Fitting a nanobody to a TetR/AcrR family regulator

The surface this nanobody covers is mostly helical, with a short loop running between two helical stretches. It mixes acidic side chains with hydrophobic, polar and basic ones, and it belongs to a TetR/AcrR family transcriptional regulator from Coprobacillaceae.

The target sequence, which may be a single domain of the protein: MSNKDIILKNANDLICIYGFNEVTVKMICEKSNISRKAFYNFYHDKYEILEEILIRDFVNEVDDLFDKFGRIELNRSIILEALYQRIYDNGKFYRKMIKTDTEYIFEKYLLKYMIELIKKY

The starting nanobody: QVQLQESGGGLVQAGGSLRLSCVASGRTSGLSIMVWFRQAPGKERKFVAAIGLISSQLAESVKGRFTISRDNAKNTVHLQMNSLKPEDTAVYYCHSLERYNRIDYWGKGTQVTVSS

Predicted starting complex, target first:
């Protein structure tokens, strides 16, 4: 597990507890036992982390399905079920994000990556 | 930590039927989508069918002849193969992706031979 992955996991966990708006880079660094300099080697800010969580859970999930199964022409329902199960596995995070997304940042990024997936496949 | 075991293969005449089973054992909580592939000698592995918890898909070449079903209480997936053709002759593999650790699991395969 890379340092980048550890930071991402700790940010996900903090967001589950406090909500995205209340989580700071300082909190993430303290939980990850890293300096701010080390954090900025991986991420510009917490918004990039939110995008990376969405990329992990949606974009990478679909890419992995097509890569792992090769020439399968998976239909939409199988792909949507896989995405649903990924959301369910990180359900505390997504429920917290929906409840606290007062600035529509989460919704905006989610839509961005779902559109990109539809265009790619 | 997960084992997949296929069974139900064998020799059958064209027009006949076979029922394949794939039993998952071990730490199966992370398995969600189960897939059947088949591989004829000298050919690429080809998709046959997939089943999730609520959805399923069959390859076009087997629609109307095969059905896929799942018994979650027994961690078993079944592939019912009817109206078998010599072209269905292959080793049939059960496959799944464990979603927590992203580990691929494959069975050892079961031979299906359809004679004319």
């Amino acid at each position: 597990m890379s340092n980048k992955d550890i930071i991402l996991k700790n940010a996900n966990d903090l967001i589950c507890i406090y909500g995205f708006n209340e989580v700071t880079v300082k909190m993430i660094c303290e939980k990850s036992n890293i300096s701010r300099k080390a954090f900025y080697n991986f991420y510009h800010d917490k918004y990039e982390i939110l995008e990376e969580i969405l990329i992990r859970d949606f974009v990478n999930e679909v890419d992995d399905l097509f890569d792992k199964f090769g020439r399968i022409e998976l239909n939409r329902s199988i792909i949507l079920e896989a995405l649903y199960q990924r959301i369910y596995d990180n359900g505390k995070f997504y429920r917290k994000m929906i409840k606290t997304d007062t600035e529509y940042i989460f919704e905006k990024y989610l839509l961005k990556y779902m559109i990109e997936l539809i265009k790619k496949y | 930590q997960v084992q997949l075991q296929e069974s139900g293969g064998g020799l059958v005449q064209a027009g006949g039927s076979l029922r394949l089973s794939c039993v998952a054992s071990g730490r199966t909580s992370g398995l969600s989508i189960m897939v059947w592939f088949r591989q004829a000698p000298g050919k690429e592995r080809k998709f046959v069918a997939a089943i999730g918890l609520i959805s399923s898909q069959l390859a076009e070449s087997v629609k109307g002849r095969f059905t896929i079903s799942r018994d979650n209480a027994k961690n078993t997936v079944h592939l019912q193969m009817n109206s078998l053709k010599p072209e269905d002759t292959a080793v049939y593999y059960c496959h799944s992706l464990e979603r927590y650790n992203r580990i691929d699991y494959w069975g050892k395969g079961t031979q299906v031979t359809v004679s004319s």

Every structure here is computed, and every verdict on binding is a prediction drawn from a modeled interface, not a measurement. Residues are numbered sequentially along each chain, without an antibody numbering scheme. Changes are always made in the nanobody, whose binding loops are CDR1, CDR2 and CDR3. Each variant is built on and compared with the reference, the best design so far.

What happens with asparagine in place of Ser55 in CDR2 and glutamine in place of Arg99 in CDR3?

Prediction: The pair is neutral, so the starting design remains the reference. Like serine, Asn55 rests against target Ser77 and hydrogen bonds to target Glu81. Gln99 gives up a salt bridge to target Asp89 and finds no lasting partner, suggesting that this bridge is dispensable.

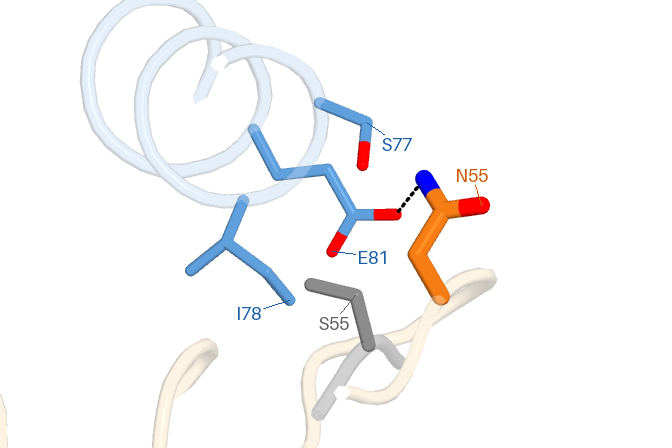
Asparagine in place of Ser55 beside target Ser77, Ile78 and Glu81, with the old side chain gray, the new one orange and target residues blue. Dashes in these pictures mark polar contacts in a single prediction; the description keeps to bonds found in a majority of the models.

How about threonine in place of Ser32 in CDR1, with tyrosine in place of Leu53 in CDR2?

Prediction: Neither gain nor loss is expected. Thr32 trades a hydrogen bond to target Gln85 for packing against it. Position 53 still holds target Glu81 through its backbone, which may explain why a different side chain matters little here.

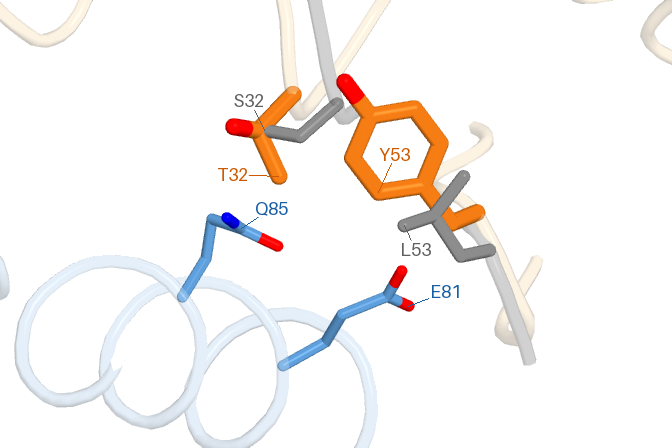
Tyrosine in place of Leu53 and threonine in place of Ser32, with target Glu81 and Gln85.

What if threonine in place of Ser32 comes with glycine in place of Arg99?

Prediction: This too is predicted to be neutral. Thr32 both packs against and hydrogen bonds to target Gln85. Glycine cannot keep the salt bridge to target Asp89, but its backbone bonds to target Arg86.

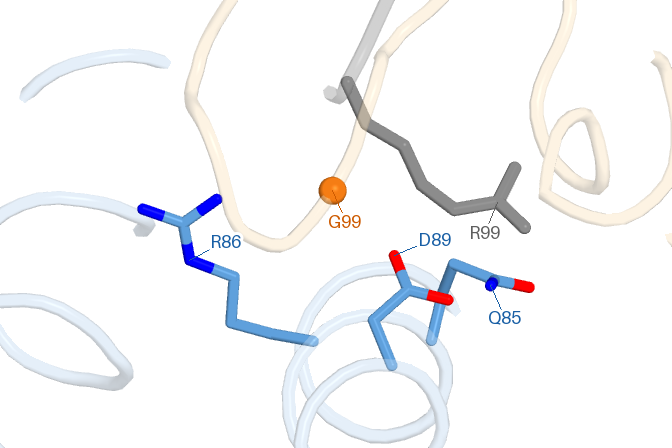
Glycine in place of Arg99, with target Gln85, Arg86 and Asp89.

What comes of histidine in place of Gln57 in CDR2 and tyrosine in place of Asp104 in CDR3?

Prediction: The result is a predicted loss. In the reference, Gln57 hydrogen bonds to the backbone of target loop residues Glu73 and Asn75, while Asp104 forms a salt bridge with target Lys68. The variant cannot be placed reliably on the target, so its contacts offer no explanation.

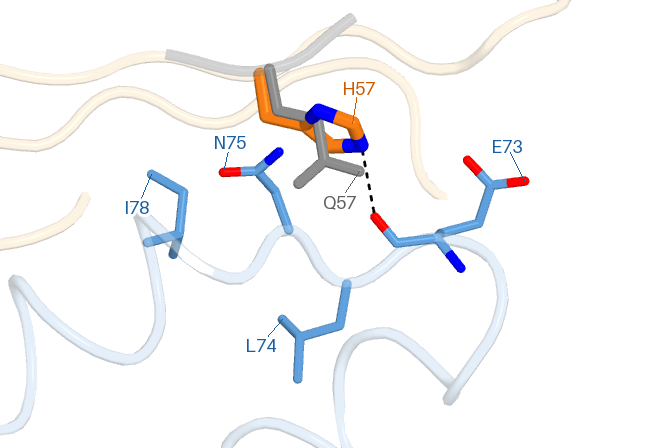
Histidine in place of Gln57, with target Glu73, Leu74, Asn75 and Ile78.

How does threonine in place of Ser32 fare alongside serine in place of Arg99?

Prediction: Modeled binding is essentially unchanged. Thr32 leans on target Gln85 without the old hydrogen bond, and Ser99 leaves target Asp89, only grazing target Glu61. Again the original salt bridge looks expendable.

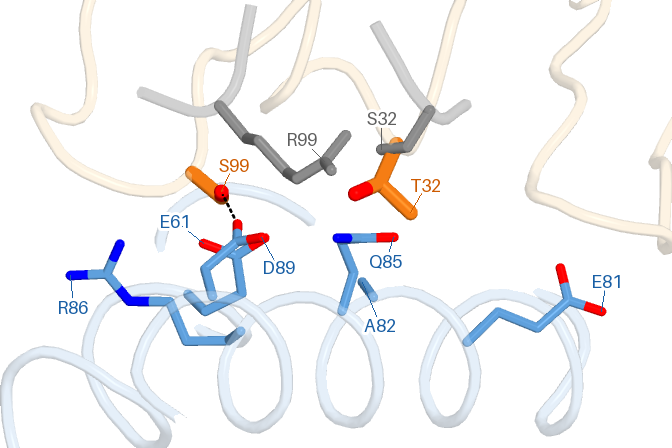
Serine in place of Arg99 and threonine in place of Ser32, with target Glu61, Gln85, Asp89 and neighbors.

And aspartate in place of Ser55, with threonine in place of Arg99?

Prediction: The combination is neutral. Asp55 keeps the backbone bond to target Glu81, while its side chain bonds to target Ser77 instead. Thr99 exchanges the salt bridge for a backbone bond to target Arg86.

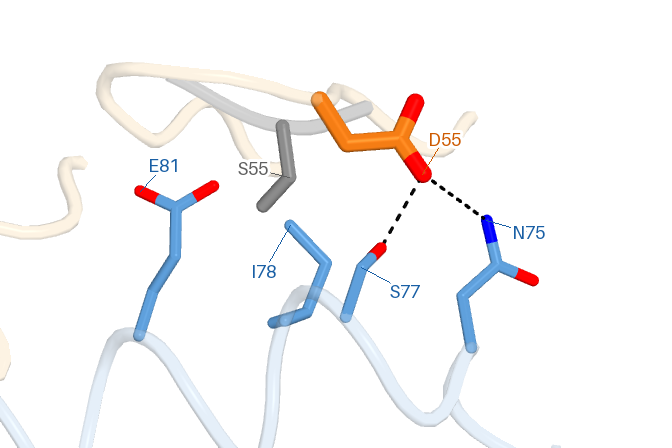
Aspartate in place of Ser55, with target Asn75, Ser77, Ile78 and Glu81.

What follows from tyrosine in place of Leu31 in CDR1 and tyrosine in place of Leu97 in CDR3?

Prediction: A large predicted gain makes this the new reference, and both changes carry forward. Neither leucine has a stable target contact. Tyr31 lies against target Glu81, Ala82 and Gln85 and hydrogen bonds to the backbone of that alanine. Tyr97 packs against target Asp64, Lys68 and Phe69 and hydrogen bonds to the aspartate.

Tyrosine probably suits this mixed surface because it reaches farther than leucine and offers both a ring and a hydroxyl, though neither change can be credited alone. In this design, nanobody Arg99 pairs with target Glu61.

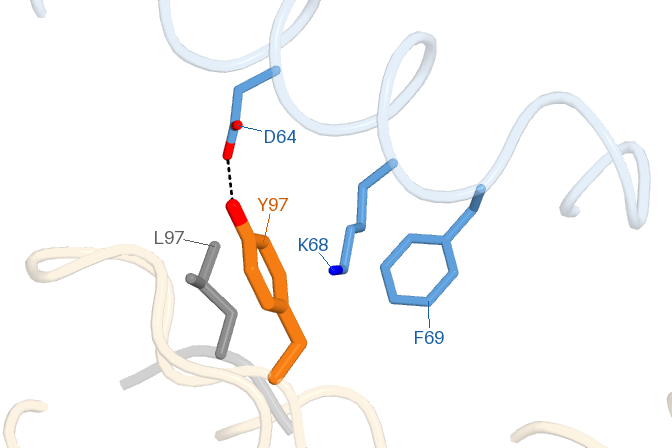
Tyrosine in place of Leu97, with target Asp64, Lys68 and Phe69.

What about phenylalanine in place of Leu53 and serine in place of Asp104?

Prediction: Together they are predicted to be deleterious. Phe53 preserves leucine's contacts with target Glu81, whereas Ser104 loses the salt bridge and scarcely reaches target Lys68. The missing charge pair is a plausible cause, although nanobody Tyr31 and Gln57 also each lose a bond to the target backbone.

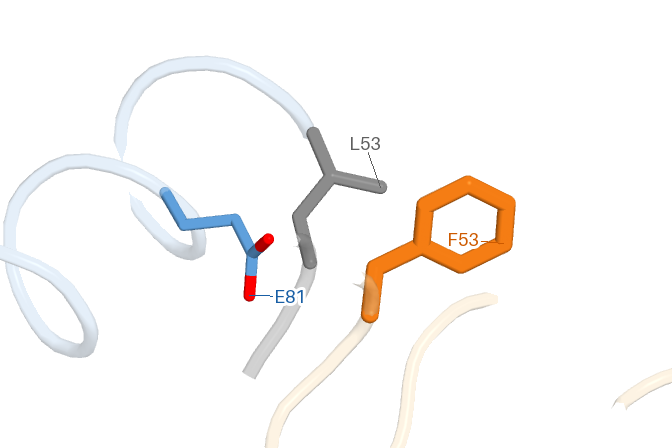
Phenylalanine in place of Leu53, with target Glu81.

How does the design respond to arginine in place of Tyr31 and tryptophan in place of Tyr97?

Prediction: It suffers a large predicted loss. Arg31 stays on target Gln85 but leaves target Glu81 and Ala82 for target Tyr88. Trp97 packs against target Leu65 and Lys68, giving up target Asp64 and Phe69. Long or bulky side chains alone apparently cannot reproduce the fit of the two tyrosines.

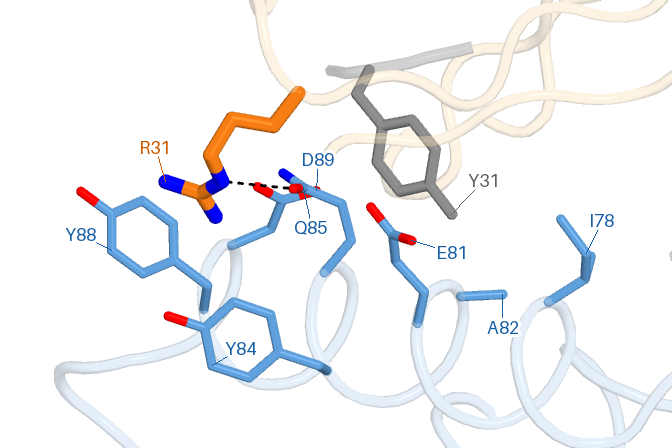
Arginine in place of Tyr31, with target Glu81, Ala82, Gln85, Tyr88 and neighbors.

What is the effect of asparagine in place of Gln57 with serine in place of Arg99?

Prediction: The effect is neutral, and the reference stands. The shorter amide still bonds to the backbone of target Ile72 and Glu73, though no longer to that of target Asn75. Ser99 replaces the salt bridge to target Glu61 with a hydrogen bond. Both seem to preserve enough of the old arrangement.

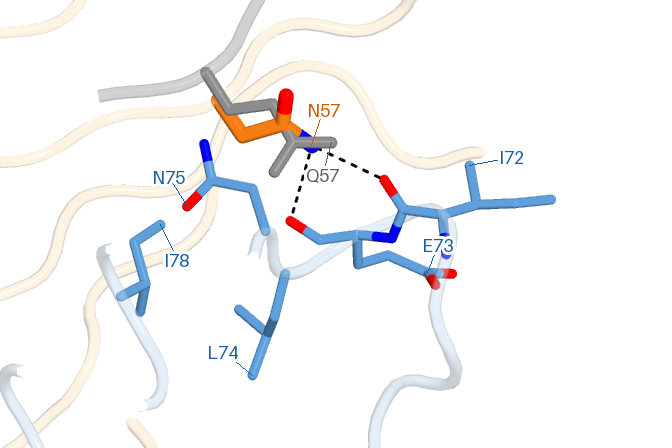
Asparagine in place of Gln57, with target Ile72, Glu73, Leu74, Asn75 and Ile78.

What if CDR2 takes threonine in place of Leu53 and histidine in place of Ile54?

Prediction: A loss is predicted. Both backbone bonds to target Glu81 survive, but position 53 stops packing against it, and nanobody Tyr31 loses its bond to target Ala82. That bond also disappears in the preceding neutral variant, so the contacts explain this result only partly.

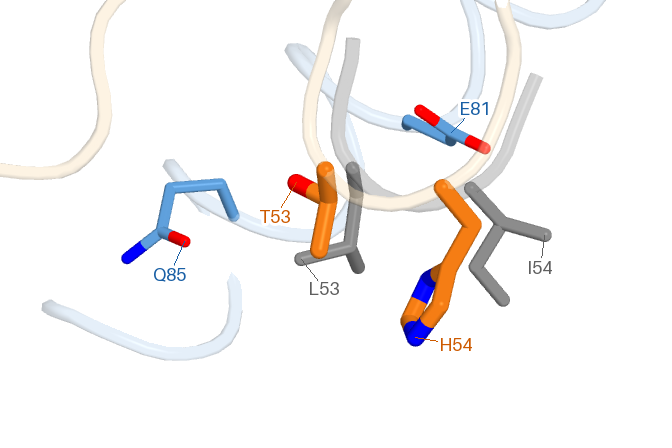
Threonine in place of Leu53 and histidine in place of Ile54, with target Glu81 and Gln85.

How about threonine in place of Ser55 and phenylalanine in place of Tyr97?

Prediction: This variant is predicted to be strongly deleterious. Thr55 keeps its bonds to target Glu81 but drops the one to target Ser77. Phe97 still meets target Lys68 and Phe69, yet without a hydroxyl it cannot bond to target Asp64. Either missing bond could contribute.

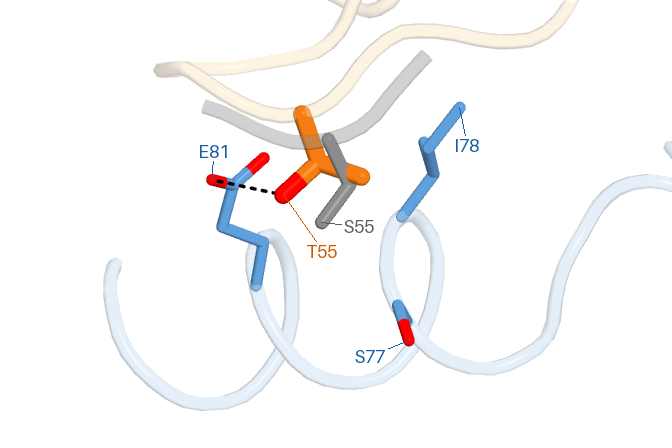
Threonine in place of Ser55, with target Ser77, Ile78 and Glu81.

What happens with aspartate in place of Ser55 and leucine in place of Tyr97?

Prediction: The predicted loss is large. The nanobody shifts on the target, and Leu97 contacts target Leu65 and Arg86 instead of tyrosine's partners. Asp55 loses the side-chain bond to target Glu81. Since that aspartate is tolerated in an earlier variant, removing the tyrosine is the likelier cause.

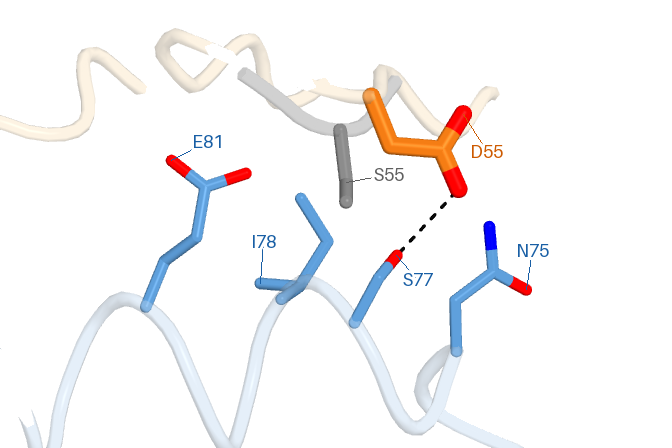
Aspartate in place of Ser55, with target Asn75, Ser77, Ile78 and Glu81.

And asparagine in place of Ser56 in CDR2, with phenylalanine in place of Tyr97?

Prediction: These changes bring a predicted loss. Where serine only brushes the target, Asn56 makes a backbone bond to target Asn75. Phe97 packs against target Leu65, Lys68 and Phe69, again without the bond to target Asp64. Both phenylalanine variants thus point toward the hydroxyl, though neither isolates it.

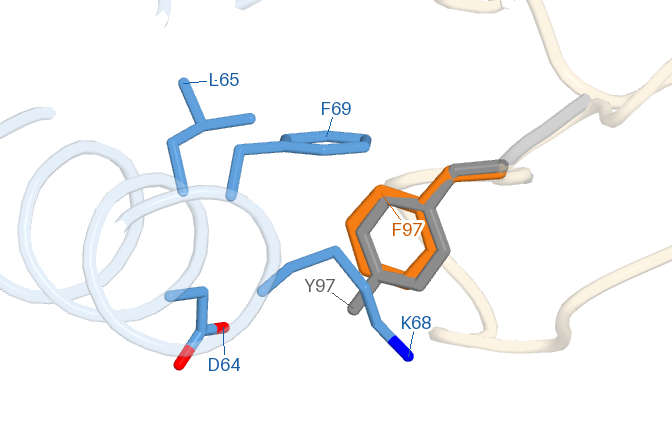
Phenylalanine in place of Tyr97, with target Asp64, Leu65, Lys68 and Phe69.

What comes of tyrosine in place of Gln57 and lysine in place of Arg99?

Prediction: The pair is predicted to be strongly deleterious. No trustworthy arrangement of the complex emerges, so the fate of the contacts with the target loop and target Glu61 is unknown. With histidine also appearing in a loss and asparagine tolerated, position 57 may favor an amide over a ring.

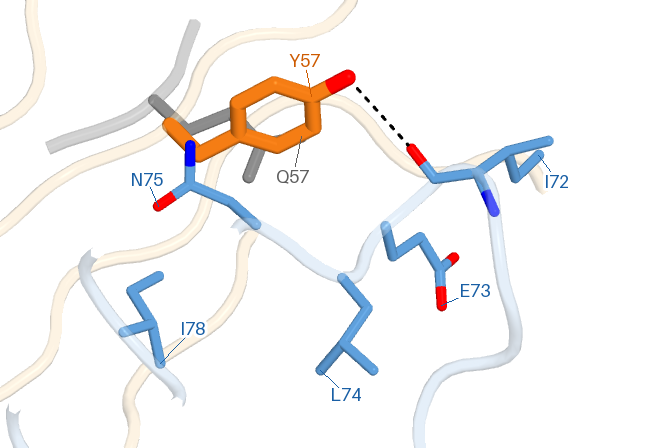
Tyrosine in place of Gln57, with target Ile72, Glu73, Leu74, Asn75 and Ile78.

How does glutamate in place of Gly52 in CDR2 fare with asparagine in place of Asp104?

Prediction: The outcome is a predicted loss. Glycine hardly reaches target Ile78 and Glu81; Glu52 packs against both but brings two negative charges together. Uncharged Asn104 forfeits the salt bridge to target Lys68. Added repulsion, lost attraction or both may be responsible.

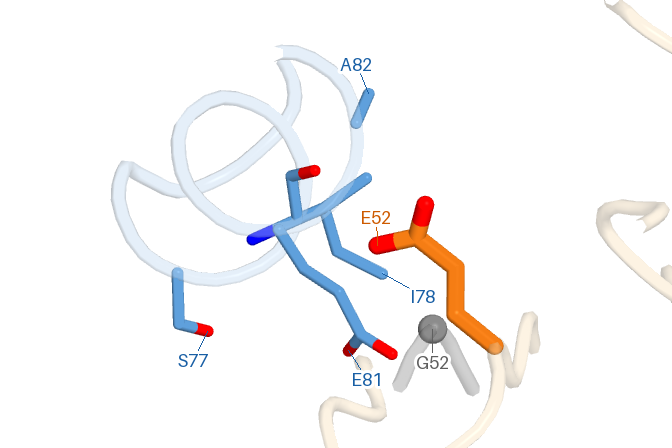
Glutamate in place of Gly52, with target Ser77, Ile78, Glu81 and Ala82.

What about leucine in place of Gly52, with arginine in place of Tyr100 in CDR3?

Prediction: This pair is predicted to be beneficial, and both changes join the reference. Leu52 packs against target Glu81, Ala82 and Gln85, plausibly filling space that glycine leaves empty without glutamate's repulsion. Arg100 forms a salt bridge with target Asp89, replacing tyrosine's hydrogen bond there and its packing against target Arg86 and Asp89. Nanobody Gly30 also gains a backbone bond to target Gln85. The share due to each change is unknown.

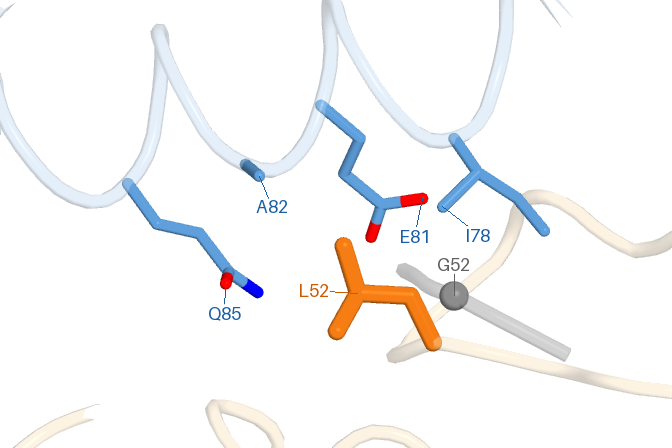
Leucine in place of Gly52, with target Ile78, Glu81, Ala82 and Gln85.

The best design overall therefore carries Tyr31, Leu52, Tyr97 and Arg100. It shows a large predicted gain over the start, with an interface modeled at moderate confidence.

Its sequence: QVQLQESGGGLVQAGGSLRLSCVASGRTSGYSIMVWFRQAPGKERKFVAAILLISSQLAESVKGRFTISRDNAKNTVHLQMNSLKPEDTAVYYCHSYERRNRIDYWGKGTQVTVSS

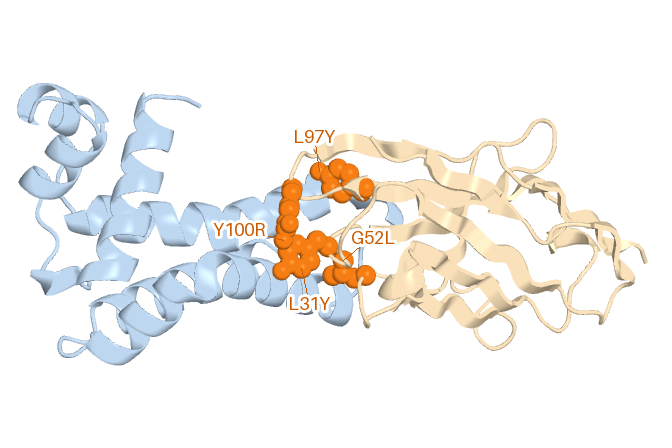
The whole final complex, with the target pale blue, the nanobody pale orange and side chains that differ from the start as orange spheres.

What does this target want from a binder? The predictions favor side chains that combine packing with polar contacts. The clearest case is tyrosine at nanobody position 97, with its ring against target Lys68 and Phe69 and a hydrogen bond to target Asp64. They also favor tyrosine at 31, which ends up against target Gln85 and Asp89, an uncharged hydrophobic residue at 52, arginine at 100 opposite target Asp89, and aspartate at 104 opposite target Lys68.

Around these, the nanobody backbone at 53 to 55 holds target Glu81, an amide at 57 bonds to the target loop, and hydrophobic residues at 33, 35, 37 and 47 cover target Phe69 and Ile72. Position 32 accepts threonine, and 99 accepts several smaller residues. Because the changes come in pairs, these preferences remain inferences, but the predictions argue against replacing Tyr97, removing the charge at 104, placing an acid at 52 or putting a ring at 57.